# Mutations in an antibody Fv against a DUF4325 domain-containing protein

A glutamate near the end of the target's C-terminal tail gave this site its character, lying between the antibody's heavy and light chains while two helical stretches supplied most of the remaining surface. The target was a DUF4325 domain-containing protein from Hyphomicrobiales. All structures and binding effects here were computed, and none was measured experimentally.

Target sequence: MVINLIDILPGAYTGEQGQVVYDMLSGHLKGGRNVTISFAGIDIATSAFVNAAFVPLLQIMALEEIKTNLKIVNSTKQINDMIKMRLTREAAREAA

Starting Fv: VH: QVQLVQSGAEVKKPGSSVKVSCKASGYSFSSYVMHWVRQAPGQGLEWMGIIAPSFDTAYYNQRFKGRVTITADESTSTAYMELSSLRSEDTAVYYCARLISVRSNDDYWGQGTLVTVSS VL: DIVMTQTPLSLSVTPGQPASISCRSSQSLLTSKGNNLLHWYLQKPGQSPQLLIYKASNRASGVPDRFSGSGSGTDFTLKISRVEAEDVGVYYCMQNFDVPLTFGQGTKLEIK

In silico complex, binder last:
């Protein structure tokens, strides 16, 4: 399954935008399906967006399962680094 | 049974580097972060940072930024912590640990590695 | 950084008597889901730290029921109802609410 973010969001700036992405992702990933997220047309993702979209996956999946089942494509280095860093940092803590 | 087995004690001169290993067994190494914590003689516990093996990504306590490098080798289930520009204040026992997290209420520590920095 | 302050820093206890250790955090450790992300460790002489209490009040596996934890938000307490000789060591509180993870400075428990 492929989700093109620009088809559903104006950008990757807010926690509210991130929540939309998480709600779409979590159902498919809980069902054991792979999901591809395309960032085509989006150059930058904020920590607020990533914290809402991807970080809550730590409550339902191991780090390796996230790496295996969630694919990020057409993303910038900034977006990739933000996602990896936020997931790594948050794996050290227990989020609500 | 989860085990974290660390490399042996080391004696180092000021200005040098040390690299401590931590071999994990009994669980999926790539599924959890590995923490590094140190304890100077007679002192408390100080968190140094973590490695997420599956992302090959580390996060450091800012007080060690620039001197510490934390890495992992998924093929050998081994984490490493390297501390450079050693000072006498870096004399401590260094622990690897898989700490309590959102995915686990379990807690596992290595046996500790004494690093002594003396002139 | 979240500062964890323990009191007292040292305890000397007659066997069979109770002990109480306090931990105060510089900010609330209570999540929106009602979990207090405060944990208690014991480091026995010559050993690695071991988890005693997680999320303020839950005993870790194999921990005797004479150990109990309580508190919420910024103020937490570890109690030992009847201290035994095997309880000697240094007790630490630790928070994983935010990074860096931080520990209290430790409370050394000794037998009189």
């Amino acid at each position: 399954m492929v989700i093109n973010l620009i088809d559903i969001l104006p950008g990757a700036y807010t926690g509210e935008q991130g929540q939309v992405v998480y709600d779409m992702l979590s159902g498919h990933l809980k069902g054991g399906r792979n999901v591809t997220i395309s960032f085509a047309g989006i150059d930058i993702a904020t920590s607020a967006f990533v914290n809402a979209a991807f970080v809550p996956l730590l409550q339902i999946m191991a780090l390796e399962e996230i790496k295996t089942n969630l694919k990020i494509v057409n993303s910038t280095k900034q977006i990739n680094d933000m996602i990896k860093m936020r997931l790594t940092r948050e794996a050290a803590r227990e989020a609500a | 049974q989860v085990q974290l087995v660390q490399s042996g004690a080391e004696v180092k001169k000021p200005g040098s580097s040390v690299k401590v290993s931590c071999k994990a067994s009994g669980y999926s190494f790539s599924s959890y972060v590995m923490h590094w914590v140190r304890q100077a003689p007679g002192q408390g516990l100080e968190w140094m940072g973590i490695i997420a093996p599956s992302f090959d990504t580390a996060y450091y306590n800012q007080r060690f930024k620039g001197r510490v490098t934390i890495t992992a080798d998924e093929s050998t289930s081994t984490a490493y912590m390297e501390l450079s520009s050693l000072r006498s204040e870096d004399t401590a026992v260094y622990y690897c640990a898989r700490l309590i997290s959102v995915r686990s209420n379990d807690d596992y520590w290595g046996q500790g590695t004494l690093v002594t920095v003396s002139s | 950084d979240i500062v964890m302050t323990q009191t007292p820093l040292s305890l000397s206890v007659t066997p069979g008597q109770p002990a109480s250790i306090s931990c105060r955090s510089s900010q609330s450790l209570l999540t929106s889901k009602g979990n207090n992300l405060l944990h208690w460790y014991l480091q026995k002489p010559g050993q690695s730290p071991q988890l005693l209490i997680y999320k303020a009040s839950n005993r870790a596996s194999g921990v005797p029921d004479r150990f109990s934890g309580s508190g919420s938000g910024t103020d937490f307490t570890l109690k030992i109802s009847r201290v035994e000789a095997e309880d000697v060591g240094v007790y630490y509180c630790m928070q994983n609410f935010d990074v860096p993870l931080t520990f209290g400075q430790g409370t050394k428990l000794e037998i009189k």

Antibody residues carry H: for the heavy chain or L: for the light, numbered sequentially along each, and target residues have no prefix. Each variant was made from, and compared with, the best design so far, called the reference.

## 1. H:Tyr59 to arginine

In this model, arginine in place of H:Tyr59 appeared to leave the Fv far worse at binding. The CDR-H2 tyrosine had rested against Met85 and Arg89, hydrogen bonding to the latter. The variant could not be placed reliably, but a positive charge facing Arg89 would plausibly be repelled. Tyrosine stayed.

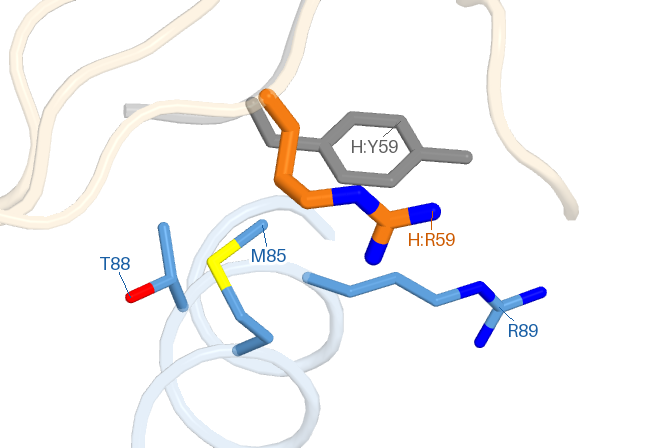
Arginine (orange) in place of H:Tyr59 (gray), with target Met85, Thr88 and Arg89 (blue). Here and below, any dashes link polar atoms that lie close in one sampled model; the text follows the consensus of the predictions, so the two can differ.

## 2. H:Tyr59 to glutamine

The model said glutamine in place of H:Tyr59 greatly weakened the interface. Again no dependable structure emerged. Glutamine is neutral and can hydrogen bond, so charge alone could not explain both results; the likelier common cause was loss of the aromatic ring over Met85 and Arg89.

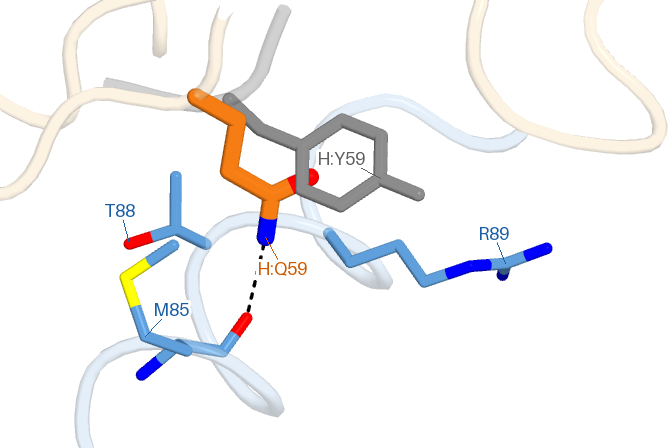
Glutamine in place of H:Tyr59, with target Met85, Thr88 and Arg89.

## 3. H:Ile50 to asparagine

For asparagine in place of H:Ile50, computed binding was much weaker. This CDR-H2 isoleucine had covered Thr88 and Ala92, a helical turn apart. The new geometry was uncertain, but an amide would probably pay to shed water against these small side chains and recover little in return.

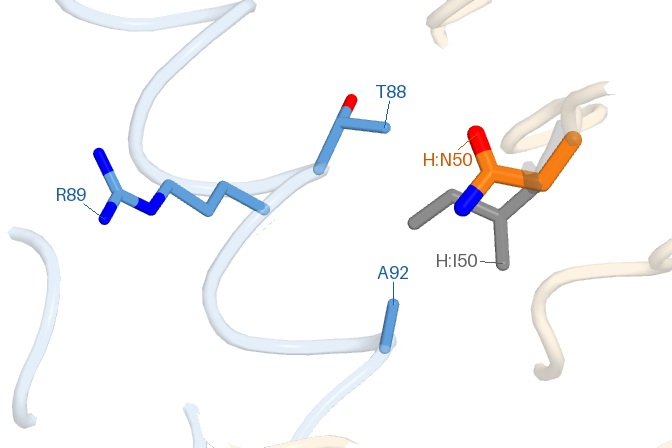
Asparagine in place of H:Ile50, with target Thr88, Arg89 and Ala92.

## 4. H:Thr57 to alanine

With alanine in place of H:Thr57, the interface was predicted to be far less stable. The threonine, also in CDR-H2, had nestled against Lys84, Met85 and Thr88. Alanine presumably filled that space poorly, although there was no trustworthy complex to inspect.

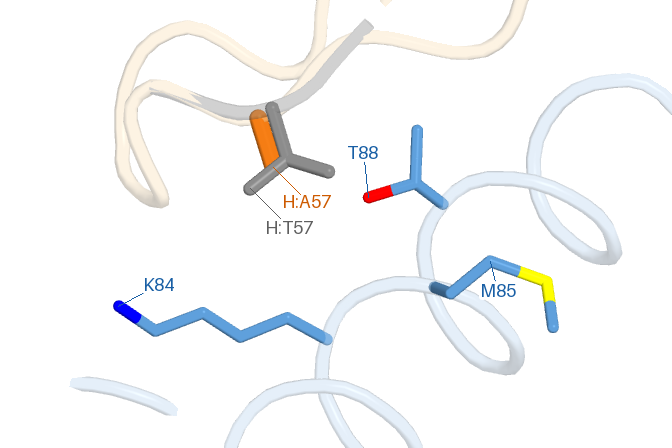
Alanine in place of H:Thr57, with target Lys84, Met85 and Thr88.

## 5. L:Phe97 to aspartate

The variant with aspartate in place of L:Phe97 behaved as a poorer binder in the model. This CDR-L3 residue had hydrogen bonded to Arg93 through its backbone, which aspartate could also do. With the variant's placement unresolved, the contacts did not explain the loss.

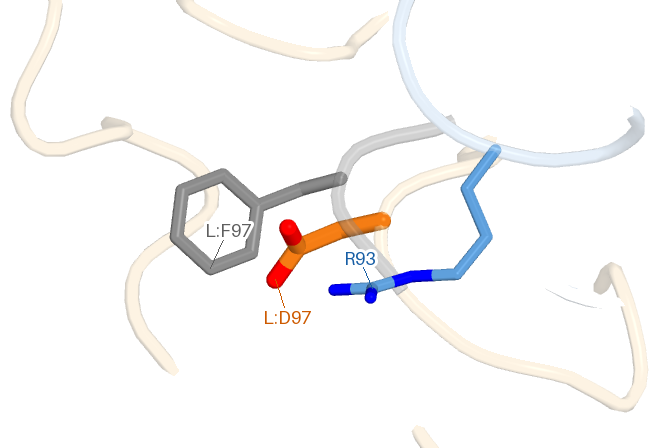
Aspartate in place of L:Phe97, with target Arg93.

## 6. H:Ser30 to arginine

With arginine in place of H:Ser30, predicted binding weakened. The CDR-H1 serine had sat against Glu64, so a salt bridge was conceivable, but the model settled on no convincing arrangement. Arginine may have been too bulky. The starting design remained the reference.

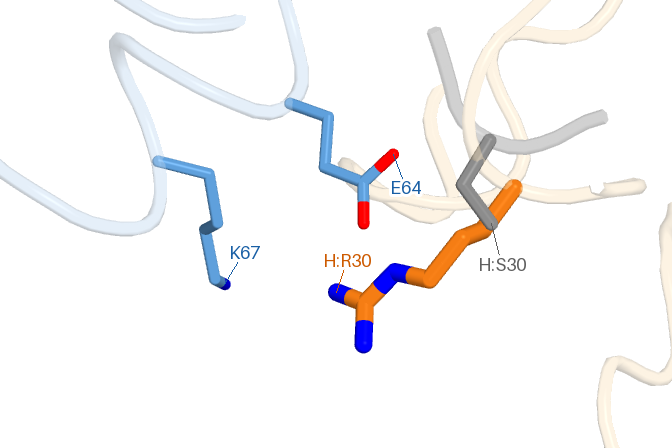
Arginine in place of H:Ser30, with target Glu64 and Lys67.

## 7. H:Ser30 to glycine

Glycine in place of H:Ser30 appeared to make the modelled Fv better at binding. Where serine had pressed against Glu64, glycine only grazed Leu63 and Glu64, and across the site L:Lys55 came to rest on Glu94. Removing the side chain may have let CDR-H1 sit more comfortably against the helix. This variant became the reference.

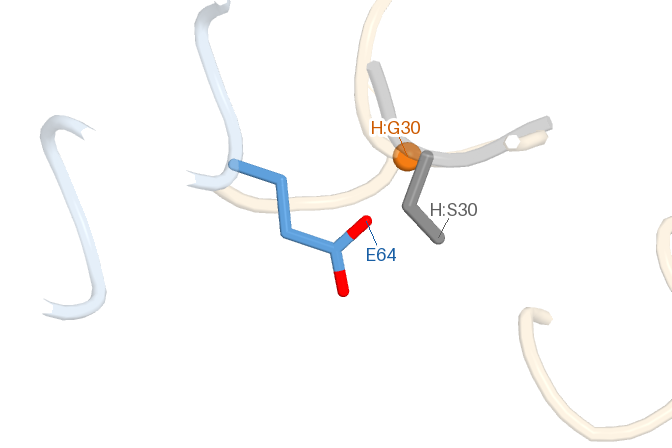
Glycine in place of H:Ser30, with target Glu64.

## 8. H:Gly30 to isoleucine

According to the model, isoleucine in place of H:Gly30 weakened the interface. It restored packing against Glu64, but H:Ser28 lost its hydrogen bond to that residue and H:Phe55 lost contact with Ile66. Relief of an unfavorable approach between H:Glu74 and Glu64 evidently did not compensate. Together with serine and arginine, this suggested little room for a side chain, and glycine stayed.

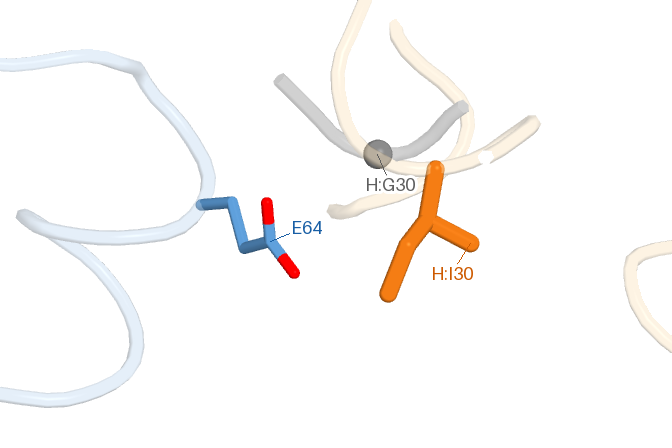
Isoleucine in place of H:Gly30, with target Glu64.

## 9. L:Thr31 to asparagine

The predicted interface was more stable with asparagine in place of L:Thr31. In CDR-L1, threonine had touched the terminal Ala96 and hydrogen bonded to its backbone; asparagine bonded to the backbone of Glu94 instead. H:Val102 gained packing against Glu94, while L:Lys55 lost it and H:Ser54 drew away from Glu64. Holding the tail farther from its free end may have helped. The mutation was carried forward.

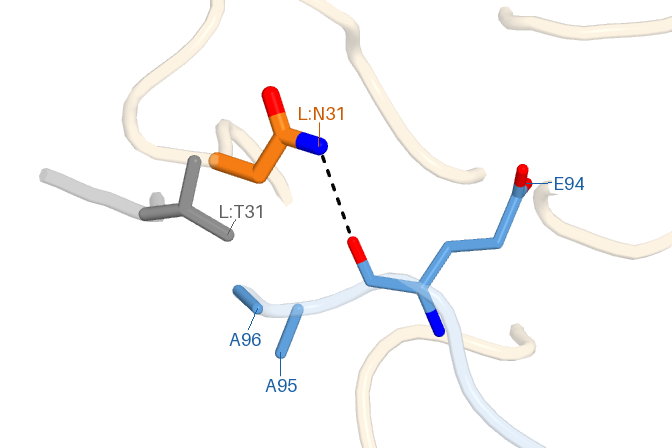
Asparagine in place of L:Thr31, with target Glu94, Ala95 and Ala96.

## 10. L:Lys33 to asparagine

The variant with asparagine in place of L:Lys33 was computed to bind about as well as the reference. The CDR-L1 lysine had hydrogen bonded to Gln59, which the shorter asparagine scarcely reached. That bond apparently contributed little, as is common where water competes. Lysine was retained.

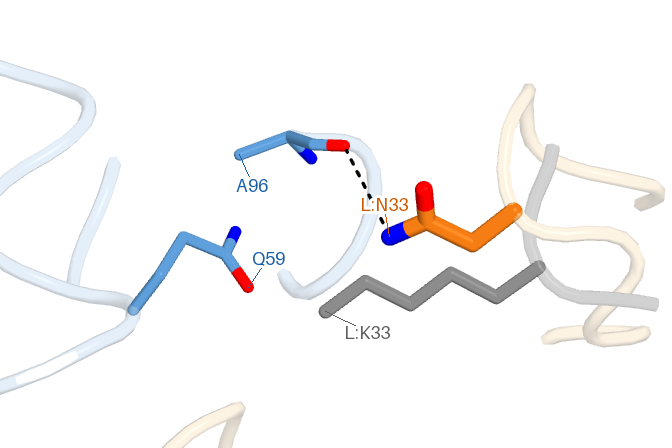
Asparagine in place of L:Lys33, with target Gln59 and Ala96.

## 11. H:Ser54 to alanine

With alanine in place of H:Ser54, predicted binding improved. This CDR-H2 position traded a backbone hydrogen bond to Lys67 for packing against Leu63 and Lys67, whose aliphatic surfaces probably suited a methyl better than a hydroxyl. Framework H:Glu74 gained a salt bridge to Lys67, though H:Ser28 and H:Ser31 lost hydrogen bonds to Glu64. Alanine joined the reference.

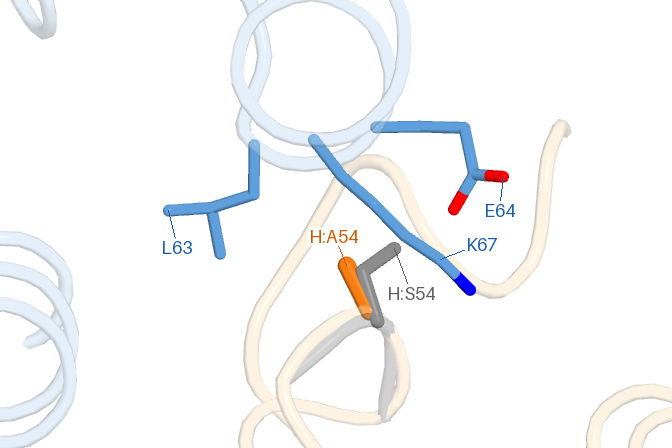
Alanine in place of H:Ser54, with target Leu63, Glu64 and Lys67.

## 12. L:Asp98 to tryptophan

In the model, tryptophan in place of L:Asp98 seemed to leave the Fv worse at binding. The CDR-L3 aspartate's salt bridge to Arg93 gave way to packing against that arginine, and L:Asn31 lost its bond to the Glu94 backbone. These polar losses apparently outweighed new contacts from H:Val33 to Ala92 and from the H:Ala54 backbone to Lys67. Aspartate stayed.

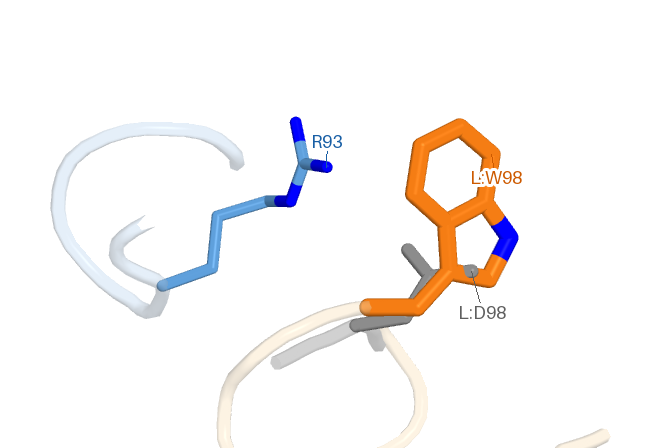
Tryptophan in place of L:Asp98, with target Arg93.

## 13. H:Thr57 to glycine

The model indicated that glycine in place of H:Thr57 weakened the interface. Glycine lost Met85 and only brushed Lys84 and Thr88, while H:Phe55 came away from Lys84 and H:Tyr59 from Met85. Arg89 gained contacts with H:Tyr59, L:Asp98 and L:Val99, without rescuing the variant. As with alanine, the inference was that threonine's bulk helped seat CDR-H2 on this helix.

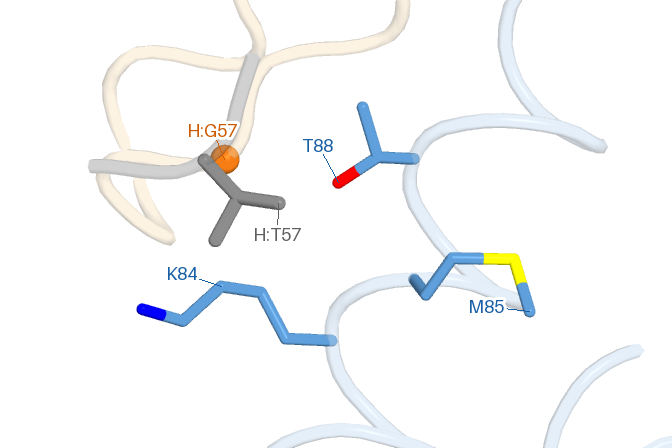
Glycine in place of H:Thr57, with target Lys84, Met85 and Thr88.

## 14. H:Phe55 to asparagine

Much weaker binding was computed for asparagine in place of H:Phe55. The CDR-H2 ring had bridged both helices, among Leu63, Ile66, Lys67, Lys84 and Leu87. No reliable complex was obtained, but a small polar amide would be expected to leave this largely hydrophobic pocket underfilled.

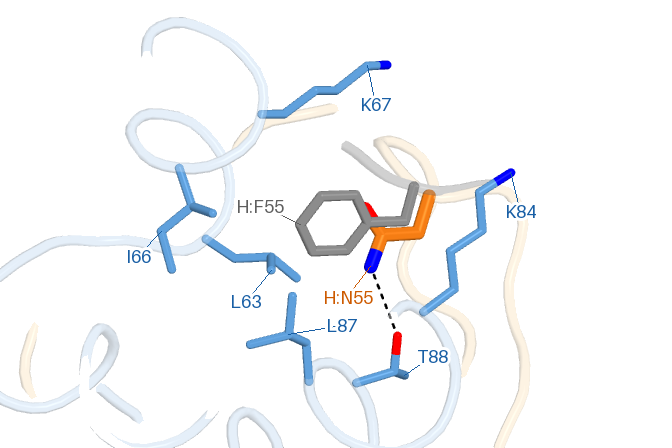
Asparagine in place of H:Phe55, with target Leu63, Ile66, Lys67, Lys84, Leu87 and Thr88.

## 15. L:Leu37 to proline

With proline in place of L:Leu37, the interface was predicted to be more stable. Both residues lay against Glu94 from CDR-L1, so the differences arose elsewhere. H:Val102 gained a main-chain hydrogen bond with Arg93, H:Val33 reached Ala92, and the H:Ala54 backbone bonded to Lys67, while L:Phe97 let go of Ala95. Proline may have acted indirectly, by restraining its loop. This became the reference.

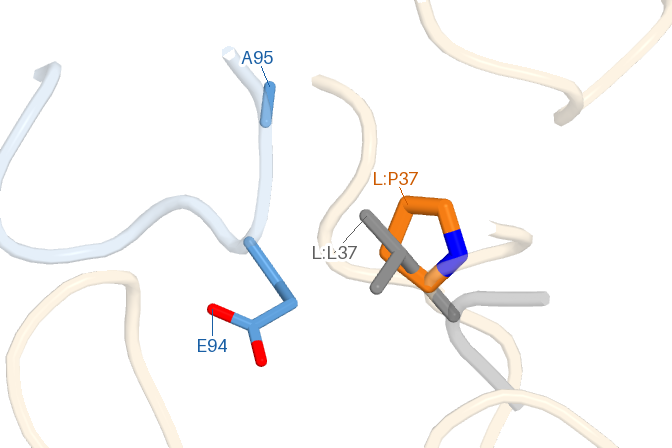
Proline in place of L:Leu37, with target Glu94 and Ala95.

## 16. L:Asp98 to glutamate

The variant with glutamate in place of L:Asp98 behaved much like the reference in predicted binding. By now aspartate only skimmed Arg93, and glutamate did the same, preserving the charge. H:Arg103 lost a hydrogen bond to the Gln59 backbone at no evident cost. The reference was unchanged.

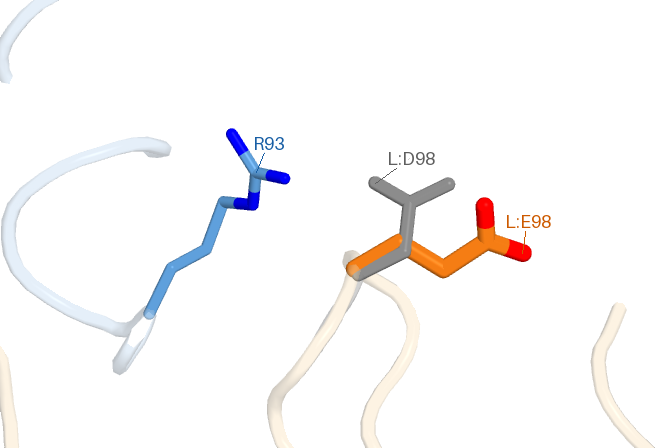
Glutamate in place of L:Asp98, with target Arg93.

## 17. H:Ser101 to lysine

With lysine in place of H:Ser101, modelled binding weakened. The CDR-H3 serine had lightly touched Ala91, Arg93 and Glu94. Lysine leaned on Ala91, but H:Val102 and H:Arg103 lost their bonds to the backbones of Arg93 and Leu58, respectively, and H:Val33 lost Ala92. The longer side chain probably displaced its neighbors, and serine was kept.

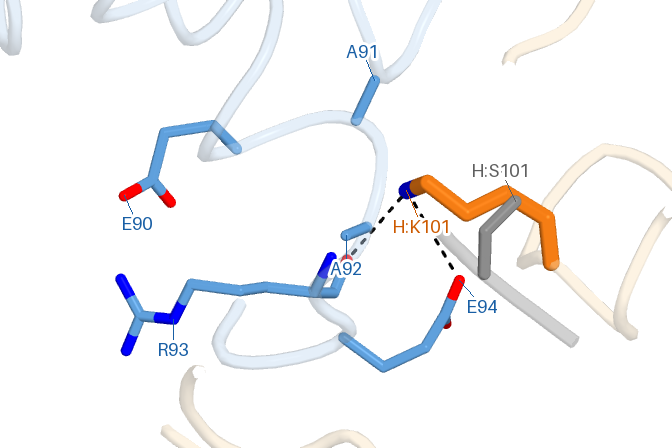
Lysine in place of H:Ser101, with target Glu90 through Glu94.

## 18. L:Asn96 to glutamate

Glutamate in place of L:Asn96 appeared to leave the modelled Fv far worse at binding. This CDR-L3 position still lay against Arg93 and Glu94 and kept its main-chain bond to Glu94, but lost its hydrogen bond to the Ala92 backbone. Contacts from H:Val33 to Ala92, H:Val102 to Arg93 and H:Arg103 to Leu58 were also lost. Glutamate lacks the amide's hydrogen-bond donor and brings negative charge near Glu94, either of which could have contributed.

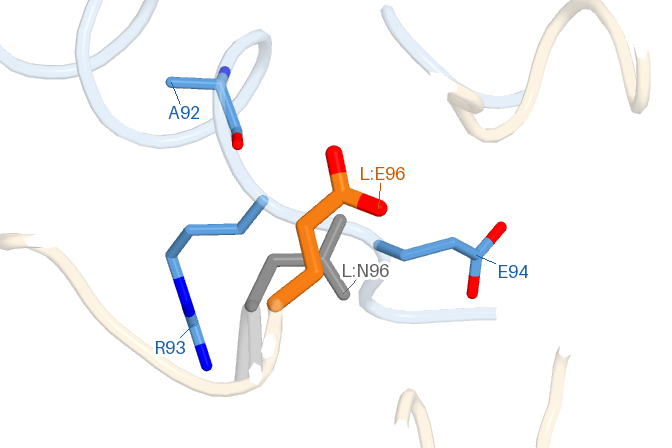
Glutamate in place of L:Asn96, with target Ala92, Arg93 and Glu94.

## The best design and what the predictions favored

Variant 15 was the best overall, combining H:Gly30, H:Ala54, L:Asn31 and L:Pro37. It was predicted to bind far better than the start, and its interface was modelled with confidence.

Final Fv: VH: QVQLVQSGAEVKKPGSSVKVSCKASGYSFGSYVMHWVRQAPGQGLEWMGIIAPAFDTAYYNQRFKGRVTITADESTSTAYMELSSLRSEDTAVYYCARLISVRSNDDYWGQGTLVTVSS VL: DIVMTQTPLSLSVTPGQPASISCRSSQSLLNSKGNNPLHWYLQKPGQSPQLLIYKASNRASGVPDRFSGSGSGTDFTLKISRVEAEDVGVYYCMQNFDVPLTFGQGTKLEIK

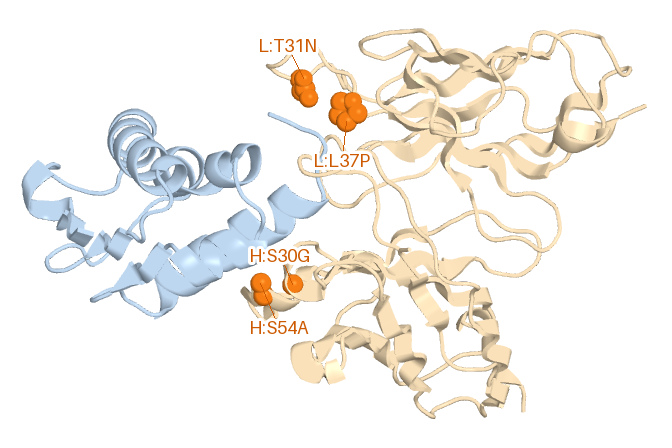
The final complex, with the target pale blue, the binder pale orange and side chains that differ from the start as orange spheres.

Against the helices, the predictions favored a close-fitting, mostly nonpolar CDR-H2: the ring of H:Phe55 between the helices, aromatic H:Tyr59 over Met85 and Arg89, and branched H:Ile50 and H:Thr57 around Thr88. Near Leu63 and Glu64 they favored small residues, namely H:Ala54 and H:Gly30, whose backbone bonded to that of Glu64 in the final complex.

Along the tail, they favored hydrogen bonds to the target's backbone, from the amides of L:Asn31 and L:Asn96 and the main chain of H:Val102. Glu94 lay against L:Pro37 and paired with the positive charge of L:Lys55, a position that was not varied. L:Lys33 tolerated asparagine, and L:Asp98 another acid.

The changes to avoid, on these predictions, were polar replacements for the CDR-H2 rings and isoleucine, trimming H:Thr57, acids at L:Asn96 or L:Phe97, and bulk at H:Gly30, H:Ser101 or L:Asp98, where a new local contact could come at the expense of hydrogen bonds nearby.